Researcher: The target is a DUF1795 domain-containing protein from the Bacteroidota/Chlorobiota group.

Target sequence: MKNTITVLLLFLSISAIYGQVKKEIENGIFITFPNEPKYQVTTQATTYVASSENCLFISIVQHNVIPNYPQFLKDKKNWGDEQLKKVEDSFLDNAVKGKLDYTGNQGEVSDIKVGDFRGRKIEYSAVNPVTGKRGKRYSVILLVRDRMISCDAILNNELPISAKEKESFLNSITTRP

Starting minibinder: MEEFFTEEEILEELEEYKKILKDIFEELIEEGFSEEMIVDVLDVLIENFEKPFRKIFRKYAKILIKELRRRRRR

This is the structural model for those sequences.
């Protein structure tokens, strides 16, 4: 009786401490949400959403962003490092432009890699189209094969724990070796 | 004629993206998200969608938000 209640409280406490959910959002790509995300799958994209009291977390995996991927792989065999980088930059820069479209290209953008996959880290400000309020958004995008992955965090408040949760989420992106 | 199949594919693609927006919108309503948070989520999703269609998706998002306002006032 007391042991049953204690086990339930420990289970709830462990779930709160270890309630984080590691998801394989793409083959060999993992990210950790604070709890079980809601998700939707279509032929165009798979989307994950989770929240805490402090942050909103979003992951989007867009399918087929490289048209005719089998032909792309054949062409890639003939490219040197500079040409490959230029092509990858083209896809990544287009995704960054989508984030920055309404900011007049104002944002902090840097190159990153997760495992062997190239990406961008983006910090930007956007205006909510309904309220007119300006807010900060944090994004990591990653080009994985013919997929574009975007992981986004939106802070609900300015508390230090919100910034910590944002960093924990965005830094949790890992690959299978 | 490549344009023939492109039009049909475009319409199907638009419906798939609208479904993503609609389904996420419904989930966030059930979870009790504020209007401001729901708008932010939809906007972030649209930022990742196809560039030529973002105006269409933003118009659709406004329709969803008007529906949210109706549901929560009534």
């Amino acid at each position: 009786m007391k042991n049953t209640i204690t086990v339930l409280l420990l289970f709830l406490s462990i779930s709160a401490i270890y309630g984080q959910v590691k998801k394989e959002i793409e083959n060999g790509i993992f990210i950790t949400f604070p709890n079980e995300p809601k998700y939707q799958v279509t032929t165009q994209a798979t989307t994950y959403v989770a929240s805490s009291e402090n942050c909103l977390f979003i992951s989007i995996v867009q399918h087929n962003v490289i048209p005719n991927y089998p032909q792309f792989l054949k062409d890639k065999k003939n490219w040197g490092d500079e040409q490959l980088k230029k092509v990858e930059d083209s896809f990544l820069d287009n995704a960054v432009k989508g984030k920055l479209d309404y900011t007049g290209n104002q944002g902090e953008v840097s190159d990153i890699k997760v495992g062997d996959f190239r990406g961008r880290k983006i910090e930007y400000s956007a205006v909510n189209p309904v309220t007119g309020k300006r807010g900060k958004r944090y994004s990591v995008i990653l080009l994985v094969r013919d997929r574009m992955i975007s992981c986004d965090a939106i802070l609900n408040n300015e508390l230090p724990i919100s910034a910590k949760e944002k960093e924990s989420f965005l830094n949790s992106i890992t690959t299978r070796p | 004629m490549e344009e023939f199949f492109t039009e049909e594919e475009i319409l199907e693609e638009l419906e798939e993206y609208k479904k993503i927006l609609k389904d996420i919108f419904e989930e966030l309503i059930e979870e009790g998200f504020s209007e401001e948070m729901i708008v932010d989520v939809l906007d972030v999703l649209i930022e990742n969608f196809e560039k030529p269609f973002r105006k269409i998706f933003r118009k659709y998002a406004k329709i969803l938000i008007k529906e949210l306002r109706r549901r929560r006032r009534r």

Modeller: All structures and binding effects discussed here are computed, and none has been measured.

Researcher: What does E16R/R69F do to the binder?

Modeller: It comes out behind the starting design in the prediction. Binder Glu16 hydrogen-bonds to the target's Thr42 and Thr43, whereas arginine only brushes Thr43 and Gln44. Phe69 loses a faint touch on target Val130. The lost hydrogen bonds are a plausible cause, though two things change together.

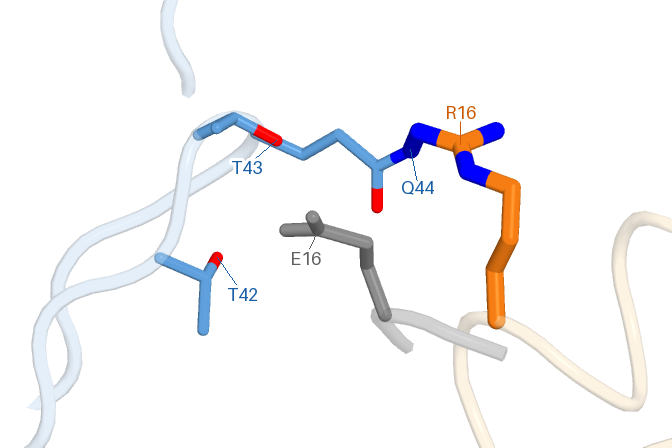
E16R beside target Thr42, Thr43 and Gln44, with the old side chain gray, the new one orange and target residues blue. Here and below, any dashes link polar atoms that lie close in one sampled model; some don't hold up in repeat predictions, and the text doesn't count them.

Researcher: And E16D/F49H?

Modeller: This mutant is inferior by the score. Aspartate keeps the charge but seems too short for Glu16's hydrogen bonds, only grazing target Thr42. His49, in a binder loop, gains a hydrogen bond to target Gln44, but the pair still loses.

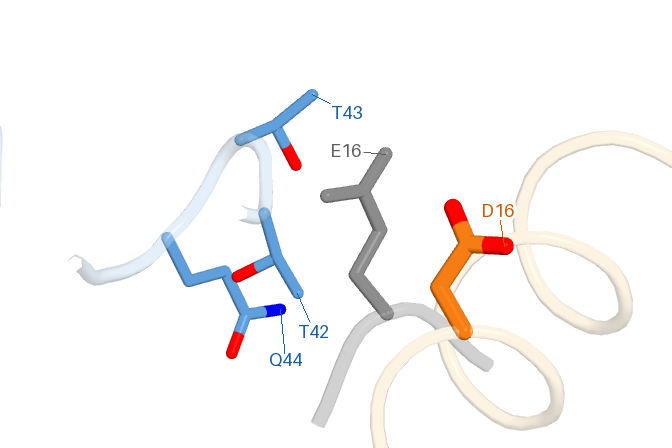
E16D with target Thr42, Thr43 and Gln44.

Researcher: What about L28A/D43N?

Modeller: The prediction puts it behind. Asp43, on the binder's second helix, forms a salt bridge with target Arg137 that neutral asparagine cannot keep. Ala28 also gives up leucine's light contact with target Val49. Either loss could matter.

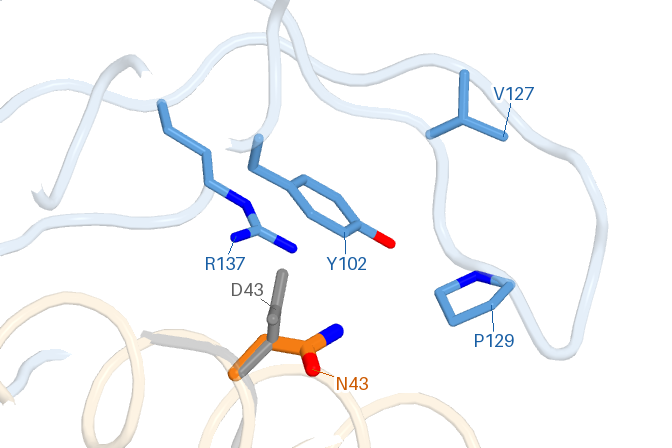
D43N with target Tyr102, Pro129 and Arg137.

Researcher: How does E16H/V41E fare?

Modeller: It comes out far behind, with no reliable placement on the target predicted. Binder Val41 normally rests against the target's Leu56 and Ile58, so a charge there is probably costly. Glu16 is replaced too, so the blame cannot be divided.

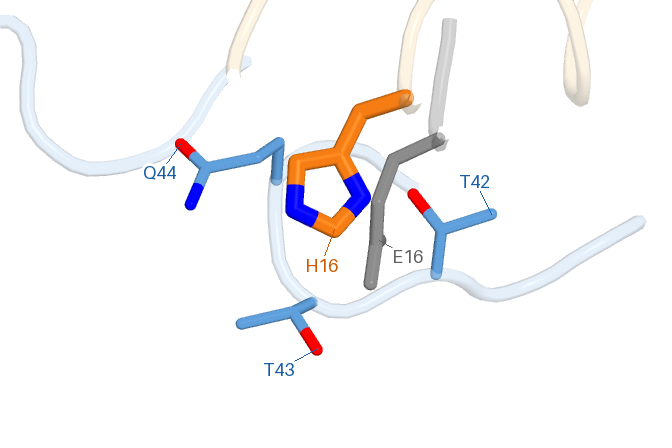
E16H with target Thr42, Thr43 and Gln44.

Researcher: And E47W/N48S, on the second helix?

Modeller: By the score, it is inferior. Tryptophan lies against target Tyr102 but forfeits Glu47's salt bridge to target Arg137 and hydrogen bond to Tyr124. Ser48 keeps the bonds to target Gln62 and Lys99, but loses Ser150 and Ile60. This pocket seems to prefer the original polar network.

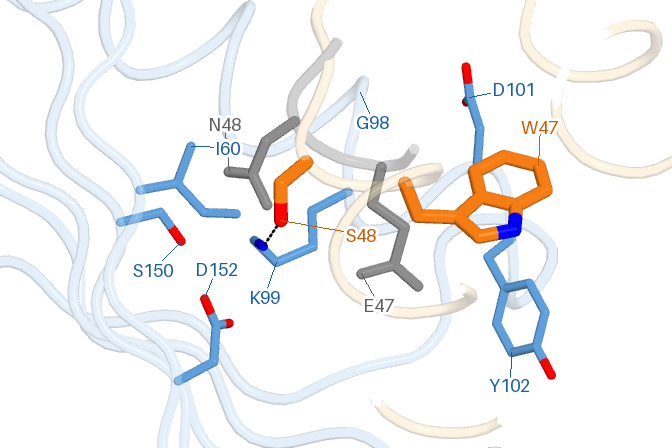
E47W/N48S with target Ile60, Lys99, Tyr102 and Ser150.

Researcher: What does L28E do alone?

Modeller: It falls behind in the prediction. The light contact with target Val49 disappears, and binder Phe33 comes off target Leu56. I infer that a charge disturbs this small hydrophobic cluster.

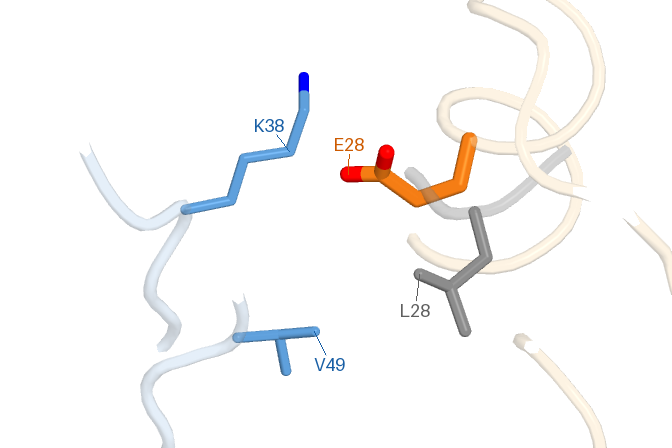
L28E with target Lys38 and Val49.

Researcher: How about E36D/R58E?

Modeller: That pair is inferior by the score, so the starting design is still the best design so far. Binder residue 36 skims target Asn128 either way, and Glu58 hydrogen-bonds to and packs against target Tyr102 as arginine does. The contacts don't explain the decline.

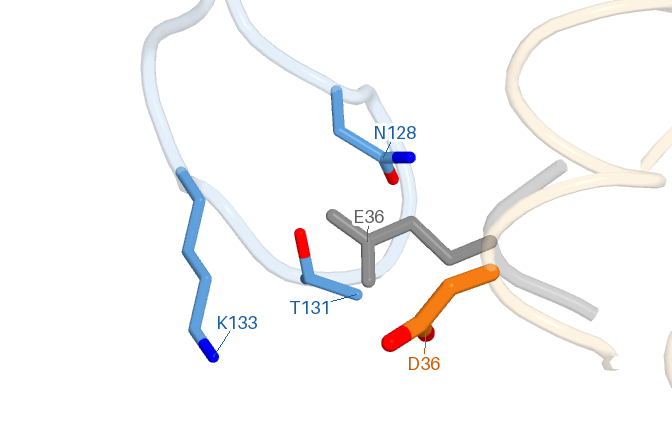
E36D with target Asn128, Thr131 and Lys133.

Researcher: What happens with I20M?

Modeller: It comes out ahead in the prediction and becomes the best design so far. Methionine, on the first helix, keeps isoleucine's contact with target Thr42 and adds a backbone hydrogen bond with target Gln40. Binder Glu16 trades its bond to target Thr43 for Gln44, and binder Phe33 shifts onto target Val49. A flexible, unbranched side chain may let the helix settle better against the strand.

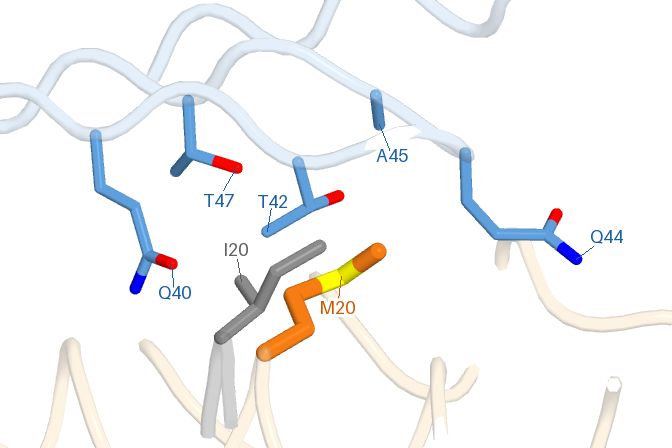
I20M with target Gln40, Thr42 and Gln44.

Researcher: With Met20 kept, what does D40Y/L45T do?

Modeller: It is far inferior by the score. Tyr40 packs against the target's Leu56, Arg137 and Ile154, but loses aspartate's salt bridge to Arg137 and hydrogen bond to Asn128. Thr45 hardly reaches target Ile60, which leucine covers. Charge pairing and hydrophobic packing both suffer, and either could explain the drop.

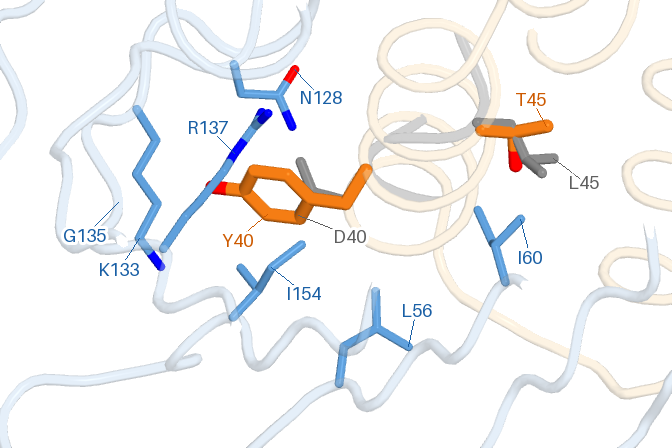
D40Y/L45T with target Leu56, Ile60, Asn128, Arg137 and Ile154.

Researcher: And E3K/E36R?

Modeller: It comes out about level in the prediction and is not kept. Binder residue 3 has little target contact in either form. Arg36 exchanges a backbone hydrogen bond with target Asn128 and packing on Thr131 for glancing contacts.

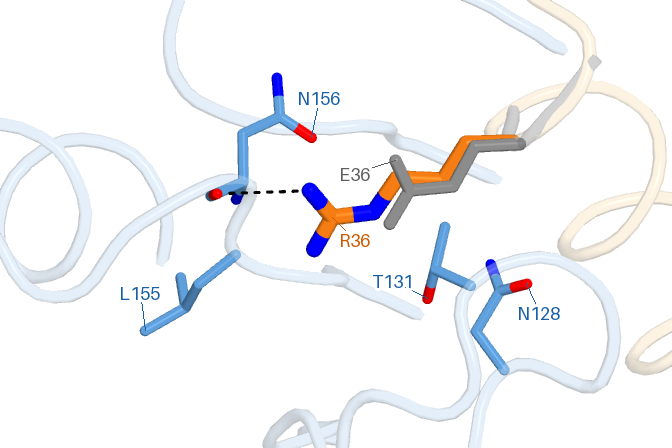
E36R with target Asn128, Thr131 and Asn156.

Researcher: What about E31N/E36R?

Modeller: This mutant is superior by the score, and both replacements join Met20 in the best design so far. Asn31 hydrogen-bonds to target Lys38 in place of glutamate's salt bridge, and the first helix gains packing on the target's Gln40, Ala45 and Thr47. Arg36 again touches only lightly. Comparison with the previous mutant points toward Asn31, though it is never tested alone.

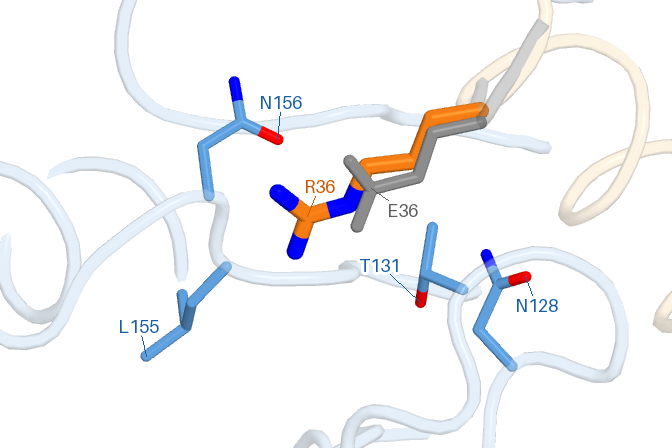
E36R with target Asn128, Leu155 and Asn156.

Researcher: From there, how does E27L/R36D do?

Modeller: The score is essentially unchanged, so neither is adopted. Leu27 loses glutamate's contacts with target Gln40, stays against Lys38 and reaches Tyr39. Asp36 remains marginal, and the first helix's newly gained packing is lost.

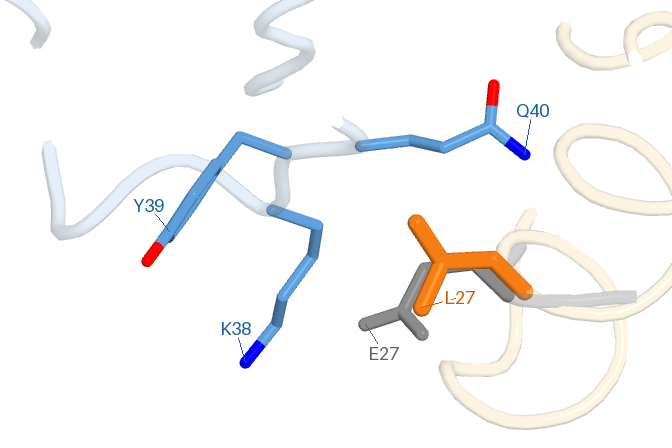
E27L with target Lys38, Tyr39 and Gln40.

Researcher: And E27L/M37D?

Modeller: The prediction places it ahead, making it the best design so far. Leu27 again lies against the target's Lys38 and Tyr39, whose long carbon chain and ring can suit a hydrophobic partner. Asp37 keeps contact with target Leu56 but leaves Ser51. Binder Met20 gains contacts with target Gln40 and Gln44 while leaving Ala45, and binder Arg36 settles against target Asn156. Since the previous mutant also has Leu27, the gain may depend on Asp37, on retaining Arg36, or on the combination.

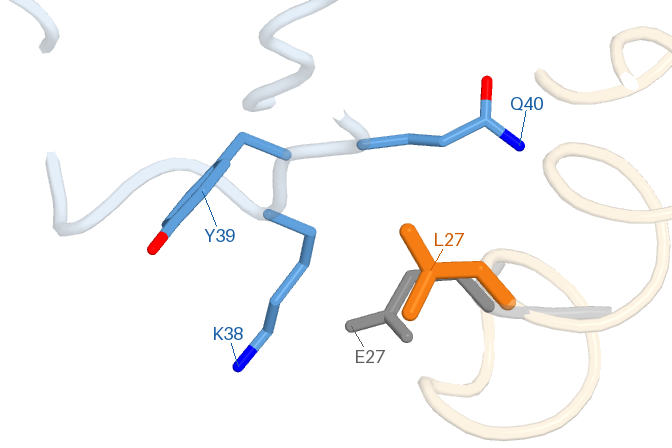
E27L with target Lys38, Tyr39 and Gln40.

Researcher: What does E35A do to that design?

Modeller: It comes out far behind in the prediction. Binder Glu35 only grazes target Val130, which hardly explains so large an effect. With alanine, binder Met20 loses target Gln40 and Gln44, and binder Arg36 loses Asn156, so glutamate may help position the helices indirectly.

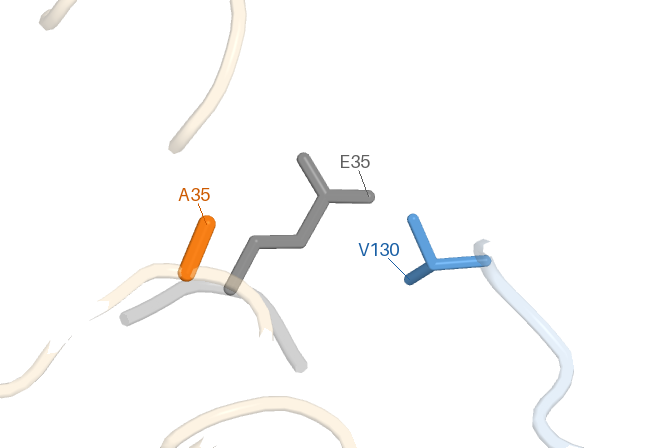
E35A with target Val130.

Researcher: And M20I/L28F?

Modeller: By the score, it is far inferior. Ile20 keeps methionine's contacts and Phe28 still meets target Val49, though binder Leu27 comes off target Lys38. These contacts explain little. Undoing the favorable I20M may contribute, as may phenylalanine's bulk.

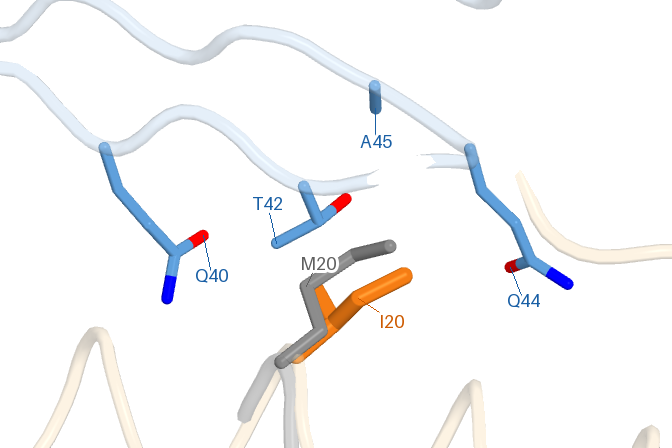
M20I with target Gln40, Thr42, Gln44 and Ala45.

Researcher: Which design is best overall?

Modeller: The one carrying I20M/E27L/E31N/M37D together with E36R. It comes out far ahead of the start in the prediction, with a confidently modelled interface.

Final sequence: MEEFFTEEEILEELEEYKKMLKDIFELLIENGFSERDIVDVLDVLIENFEKPFRKIFRKYAKILIKELRRRRRR

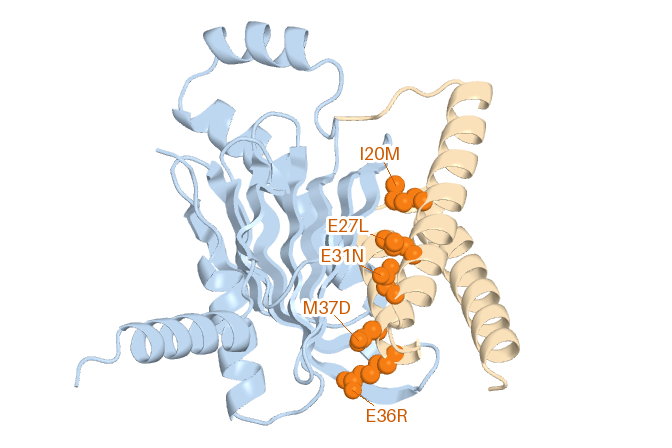
The final complex, with the target pale blue, the binder pale orange and side chains that differ from the start as orange spheres.

Researcher: What does this target want from a binder?

Modeller: The predictions favor a second helix that combines acidic and hydrophobic side chains. Binder Asp40, Asp43 and Glu47 pair with target Arg137, and Glu47 also reaches Lys99 and Tyr124. Binder Val41, Val44 and Leu45 cover the target's Leu56, Ile58 and Ile60, while binder Asn48 bonds with target Gln62.

On the first helix, they favor Glu16 for hydrogen bonding near target Gln44, flexible Met20 against Thr42, Leu27 along Lys38 and Tyr39, Leu28 on Val49, and neutral, polar Asn31 at Lys38. Binder Glu35 is worth keeping despite its slight contact, and Arg36 and Asp37 are supported only in combination.

The predictions argue against a negative charge at binder position 28 and alanine at 35. Less certainly, because those replacements come in pairs, they discourage replacing Glu16, removing the acids around target Arg137, or making binder positions 41 and 45 polar.